# Substitutions in a minibinder against a bacterial DUF2283 protein

The target is a bacterial DUF2283 domain-containing protein.

Target sequence: MVNNKIYLKVSEDDPDVAYLYLPGHPGERKENIIKAQIRLYDIIKNYKGPDIYLDIDQKDNVIGIEILG

Starting binder: GVEIKDKKELKALKKALGLDPDSPNFTYIKPKNGTYIRFTKVTKNKDGKYDARLVVRNLKSSDFPGKYKKVTFTPKEAKKLMKDIKKEYGVQ

In silico complex, binder last:
Amino acid sequence: MVNNKIYLKVSEDDPDVAYLYLPGHPGERKENIIKAQIRLYDIIKNYKGPDIYLDIDQKDNVIGIEILG
Amino acid sequence: GVEIKDKKELKALKKALGLDPDSPNFTYIKPKNGTYIRFTKVTKNKDGKYDARLVVRNLKSSDFPGKYKKVTFTPKEAKKLMKDIKKEYGVQ
Repeated sequence: MVNNKIYLKVSEDDPDVAYLYLPGHPGERKENIIKAQIRLYDIIKNYKGPDIYLDIDQKDNVIGIEILG
Repeated sequence: GVEIKDKKELKALKKALGLDPDSPNFTYIKPKNGTYIRFTKVTKNKDGKYDARLVVRNLKSSDFPGKYKKVTFTPKEAKKLMKDIKKEYGVQ
């Protein structure tokens, strides 16, 4: 049930967009998992990378990374 | 498109989209719904229109089911655009 692997899924809508599933992600097709997102741009001064959001679960674990290239 | 440096213009555009004009980003959050609507890569083109990547994500789902598409709009069109997005994705 809980995902212990890291894997990348590229968006079907936009090949520049991807999601990185991290260890502890409950897997696809689960509800009420994500409490909030943290934008990397908001926490790293002068960030020069692609826009990245960290998905935070109800226990404050980072379980996924949304990459907006 | 060209980066928008004028703070007044950015505030006006955020207000026209129904966003917090004092927010550092172009994000609408409906907490009860769990849906986020974002505009990223917001630029102004030579015709005076705005280009952006629309990002719609429902945080109640662990799936990667976000919707991502490019949009072009004028300041006059911003309110209707946001209304249409909210209707399409059930954000009220």

Every structure and outcome here is computed, so each verdict reflects a prediction and none comes from an assay.

## The binder's strands and their flanking loops

The first mutant changes R to Y at position 38, in strand 1, and K to A at loop position 60. The starting binder has no reliable placement on the target, so neither old residue has assignable contacts. The pair is predicted to be neutral for binding. The placement stays uncertain, and the start remains the incumbent.

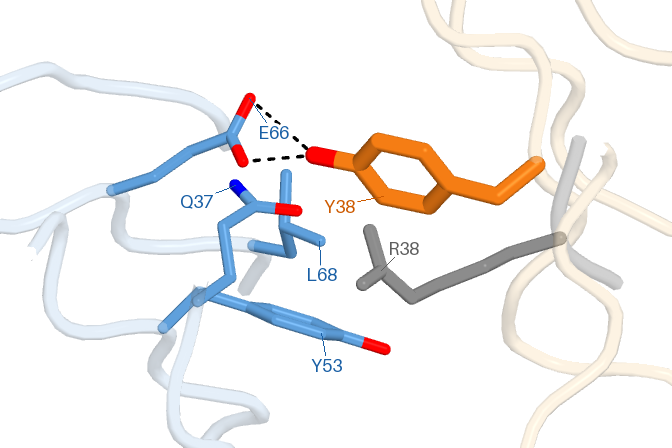
R to Y at binder position 38 with target Q37, Y53, E66 and L68; close-ups show the old side chain in gray, the new in orange and target residues in blue. Throughout, dashed lines are the polar contacts of just the one model drawn; only those that persist from model to model count as bonds in the text.

Next come Y to A at position 36, in strand 1, and D to K at loop position 47, neither with known partners. With these, the binder is expected to bind about as tightly. Neither new residue keeps a hold on the target, and both are dropped.

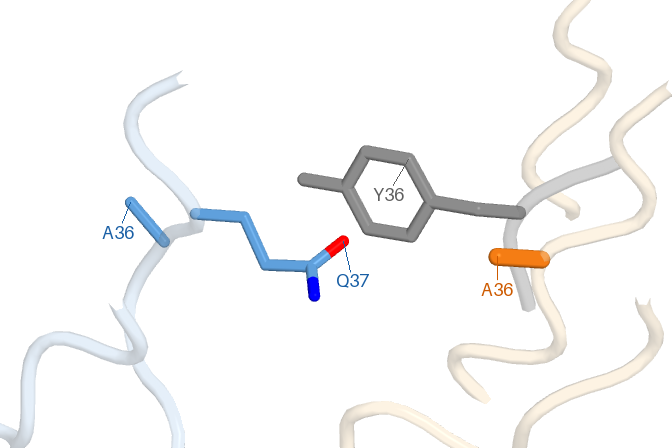
Y to A at binder position 36, with target A36 and Q37.

R to M at position 53 removes a charge from strand 2, where contacts are likewise undefined. Engineered into the incumbent, it roughly preserves predicted binding. The mutant still has no settled placement and is set aside.

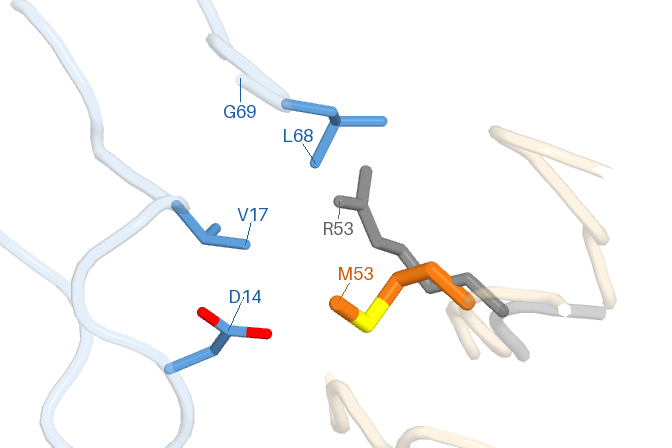
R to M at binder position 53, with target D14, V17, L68 and G69.

T to R at position 27 replaces a small loop residue with no established partner. Carrying it, the binder is predicted to bind like the incumbent. The arginine finds no lasting contact and is not kept.

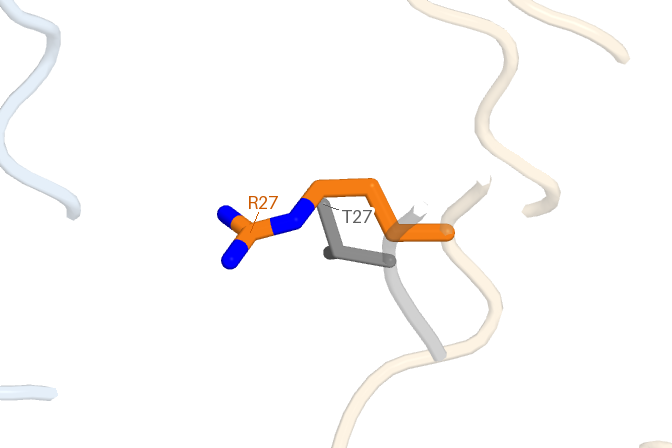
T to R at binder position 27, with no target residue near enough to draw.

Introduce R to M at position 57, in strand 2, and D to E at loop position 63, both without defined contacts, and the result is a predicted decline in binding. With both complexes uncertain, contacts cannot explain it. The incumbent stands.

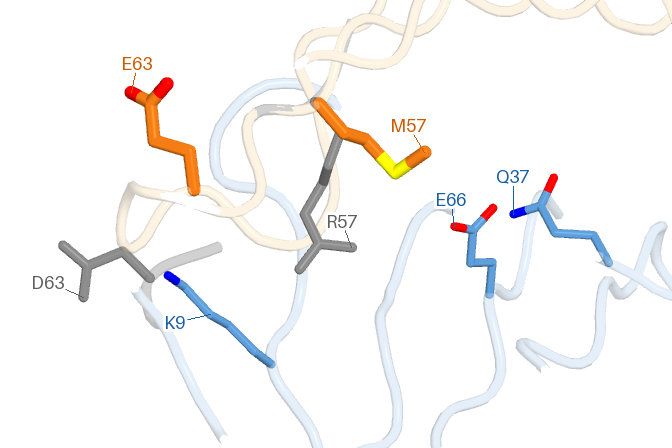
R to M at binder position 57 and D to E at 63, with the old binder overlaid on the new pose and target K9, Q37 and E66.

I to R at position 29 puts a charge in place of a hydrophobic loop residue whose partners are unknown. It is computed to be neutral for binding. The placement remains unresolved, and isoleucine stays.

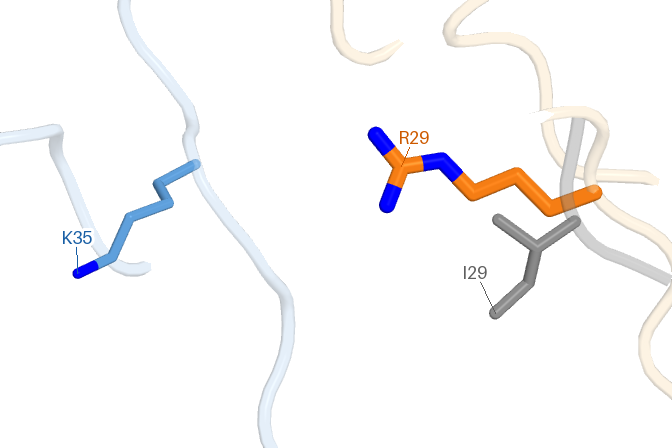
I to R at binder position 29, with target K35.

## The loops facing target residues 25 to 53

The next mutant pairs N to Y at position 25 with S to T at position 62, two loop sites without assignable contacts. With both, the binder is expected to bind more tightly, and it becomes the incumbent.

A defined interface appears. Binder Y25 rests against target Y41, P50 and D51 and hydrogen bonds to the backbone of G49. Binder T62 nestles among target H25, K30, I33 and I34, hydrogen bonding to the backbone of G27, R29 and K30. A broad ring and a compact hydroxyl-bearing side chain plausibly anchor separate patches, though their shares cannot be separated.

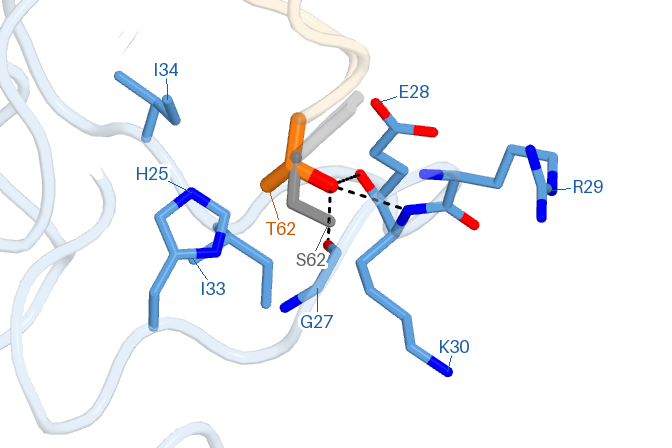
S to T at binder position 62, with target H25, G27, E28, R29, K30, I33 and I34.

I to R at position 29 returns, now with Y to S at position 36. In the incumbent, I29 lies against target R39, while Y36 only grazes target Q37. Engineered in together, the substitutions tighten predicted binding, and both carry forward.

Binder R29 hydrogen bonds to the backbone of target Q37 and leans on target Y53, while S36 has no persistent partner. Arginine's reach may help now that the binder is docked, having made no difference earlier, but the smaller residue at 36 could also be responsible.

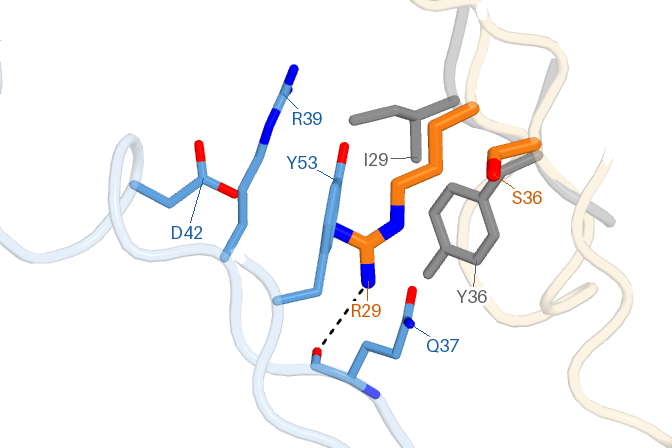
I to R at binder position 29 and Y to S at 36, with target Q37, R39, D42 and Y53.

R to Y at position 38 is then combined with L to N at loop position 59. Binder R38 forms a salt bridge with target E66 and touches L68; binder L59 lies against target I34 and Q37. Carrying both, the binder is predicted to bind far worse than the incumbent, which stays.

Y38 contacts target Y53 and L68 but offers E66 only a hydrogen bond, and N59 retains only target Q37. Losing the charge pair, which could not show its value in the undocked start, may be the cost, as may losing leucine's hydrophobic contact.

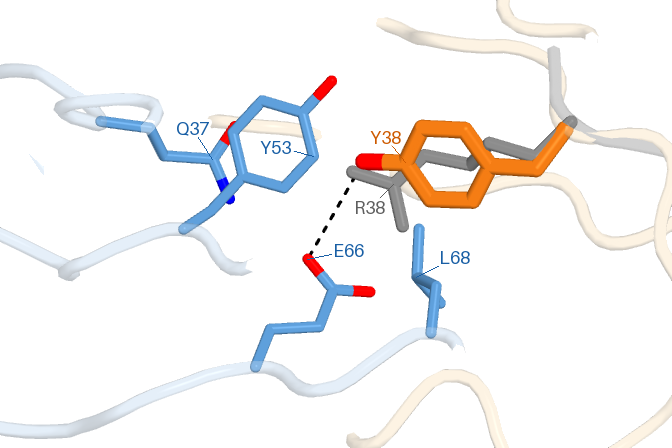
R to Y at binder position 38, with target Q37, Y53, E66 and L68.

Another mutant takes Y back to N at position 25 and changes K to Y at position 60. Binder Y25 now spans target R39, Y41, G49, P50 and D51, while K60 makes a backbone-to-backbone hydrogen bond with target N32. Introduce these and what follows is a steep decline in predicted binding, so neither is retained.

N25 reaches only target R39, and binder P24 loses target Y41. Y60 keeps the backbone bond and adds one to target I33. The missing ring at 25 therefore seems the likelier cause, although it is not tested alone.

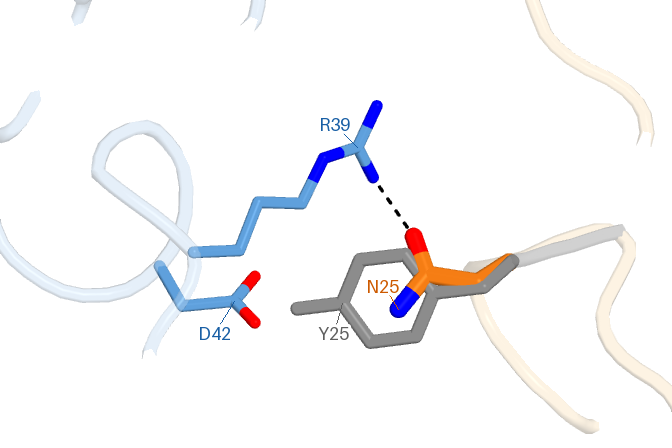
Y to N at binder position 25, with the old binder overlaid on the new pose and target R39 and D42.

## The target's sheet and its edges

R to K at position 57 comes with F to L at loop position 64. Binder R57 forms salt bridges with target D55 and E66, and F64 covers target K9, S11, V17, A18 and Y19. The pair is predicted to be strongly unfavorable for binding and is discarded.

The binder no longer docks reliably. Both substitutions look conservative, yet lysine lacks the forked tip that lets arginine bridge carboxylates, and leucine lacks phenylalanine's flat face. Either loss could matter.

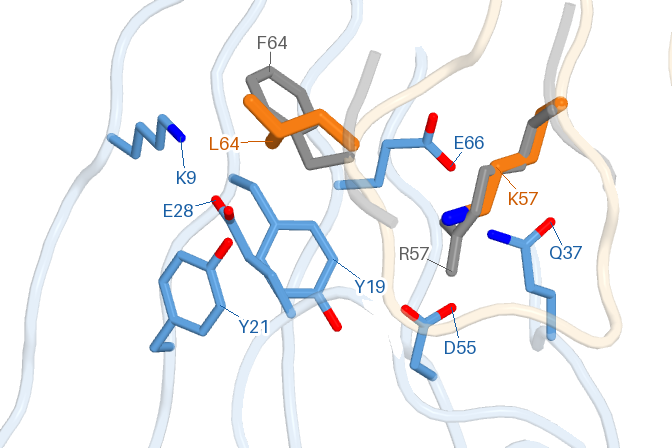
F to L at binder position 64 and R to K at 57, with target K9, Y19, Y21, E28, Q37, D55 and E66.

P to A at position 24 alters a loop residue that sits against target Y41. With this single substitution, the binder is expected to bind much less tightly, so proline stays.

A24 has no stable contact, and neighboring Y25 loses target G49 and P50. New contacts elsewhere with target V17 and G69 do not compensate. Proline probably both packs against the target's ring and stiffens the loop that presents Y25.

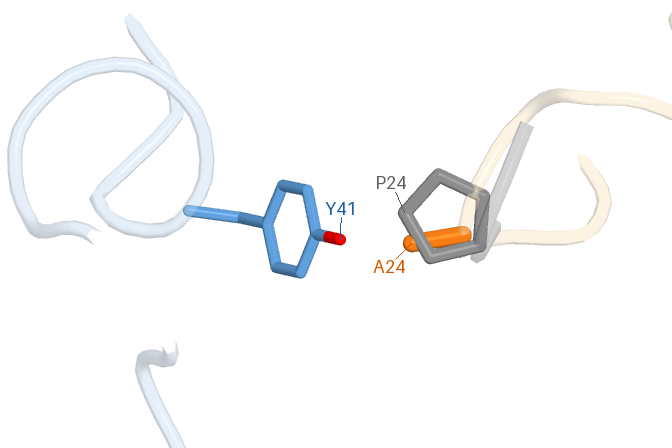
P to A at binder position 24, with the old binder overlaid on the new pose and target Y41.

Next, R to Q at position 38 joins F to Y at position 64. R38 holds its salt bridge to target E66, and F64 its patch around target V17. Engineered into the incumbent, they loosen predicted binding and are not adopted.

Q38 keeps target L68 but loses E66. Y64 hydrogen bonds with target K9 and A18 and touches Y19 and E66, giving up S11 and V17. The lost salt bridge echoes the tyrosine mutant at 38 in the docked binder, but the added hydroxyl at 64 may also displace the ring.

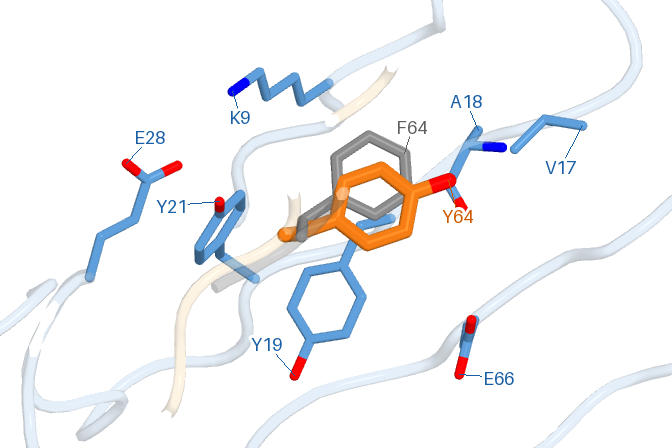
F to Y at binder position 64, with target K9, V17, A18, Y19, Y21, E28 and E66.

## The loops near target R39 and Y19

Y to E at position 28 changes a loop residue with no regular target contact. Carrying it, the binder is predicted to bind better than the incumbent and takes its place.

E28 makes no regular contact either. Binder T27 gains a hydrogen bond to target R39, while binder R29 lets go of target Q37 and Y53, and F64 of target A18. The benefit is presumably indirect, perhaps through loop shape; the contacts do not settle it.

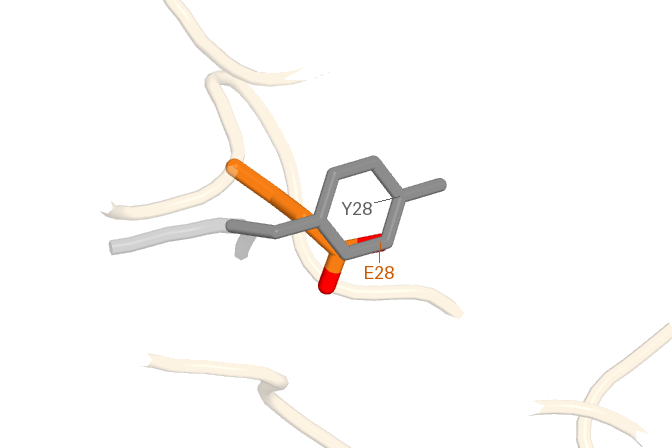
Y to E at binder position 28, with no target residue near enough to draw.

T to R at position 27 is retried alongside K to N at position 60. T27 now touches and hydrogen bonds to target R39, and K60 keeps its backbone bond to target N32. Introduce the pair and the prediction is a sharp decline in binding, leaving the incumbent in place.

R27 gains a salt bridge with target D51 but crowds the like charge of target R39. N60 loses the backbone bond and merely brushes target K30, E31 and N32. Repulsion, absent when the earlier R27 had no partner, may contribute, as may the loosened loop at 60.

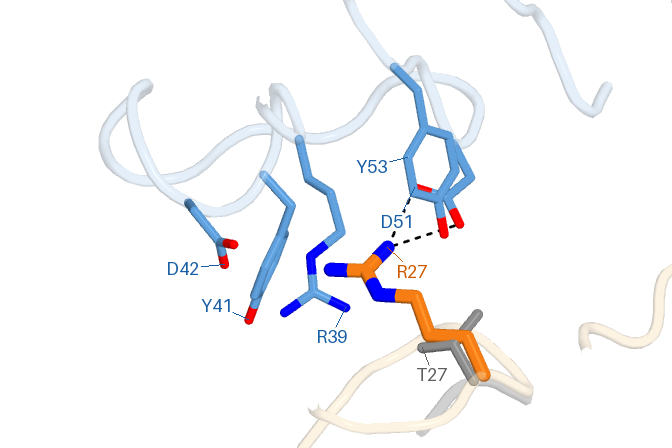
T to R at binder position 27, with target R39, Y41, D42, D51 and Y53.

G to W at position 66 replaces a loop glycine whose backbone hydrogen bonds to target S11. The substitution is predicted to be favorable for binding and is kept.

W66 lies against target Y19 and E66 and hydrogen bonds to the latter. Binder T40 gains a hydrogen bond to target D14 and binder R53 a salt bridge to target D16, while a few contacts lapse, including binder L59's with target I34. The indole likely helps by supplying both a large surface and a hydrogen bond donor.

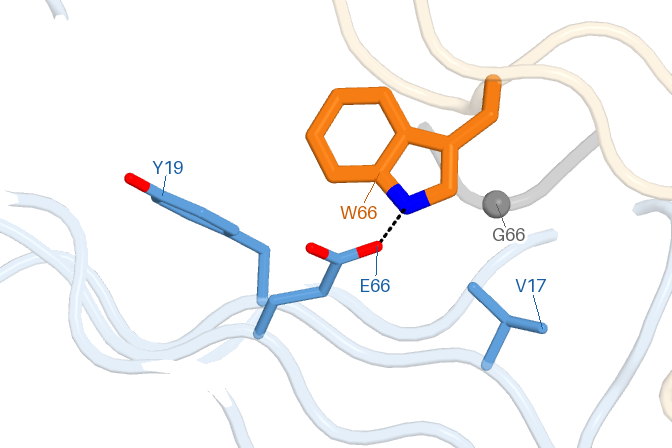
G to W at binder position 66, with the old binder overlaid on the new pose and target V17, Y19 and E66.

## What the target wants

This last incumbent is the best design, with a confidently modelled interface and far better predicted binding than the start. It carries binder Y25, E28, R29, S36, T62 and W66.

Final binder: GVEIKDKKELKALKKALGLDPDSPYFTERKPKNGTSIRFTKVTKNKDGKYDARLVVRNLKSTDFPWKYKKVTFTPKEAKKLMKDIKKEYGVQ

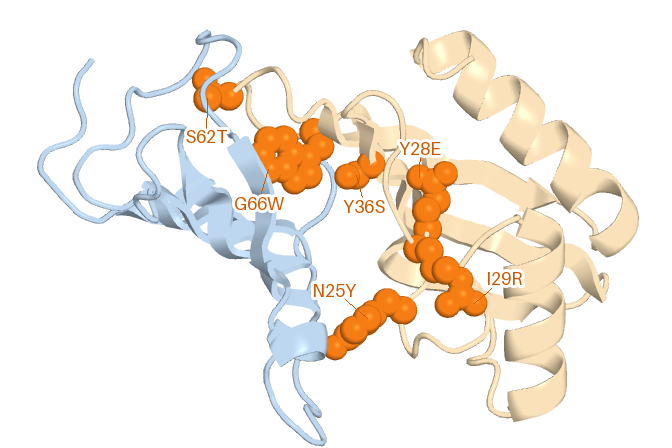
The whole final complex, with the target in pale blue, the binder in pale orange and side chains that differ from the start as orange spheres.

The predictions favor proline at binder position 24 and tyrosine at 25 against target Y41 and P50, with threonine at 62 bonding to the target's backbone between G27 and K30. They favor phenylalanine at 64 over target V17 and Y19, and tryptophan at 66 beside target Y19 and E66. Arginines at binder positions 38 and 57 meet the acidic patch of target E66 and D55, while another at 53 pairs with target D14 and D16. Glutamate at binder position 28 is favored over tyrosine without steadily touching the target.

The predictions argue against replacing P24 with alanine. From paired substitutions, and so less certainly, they also discourage shrinking Y25, altering F64, R38 or R57, making L59 polar, disturbing the backbone bond at 60, or placing a positive charge at 27 beside target R39.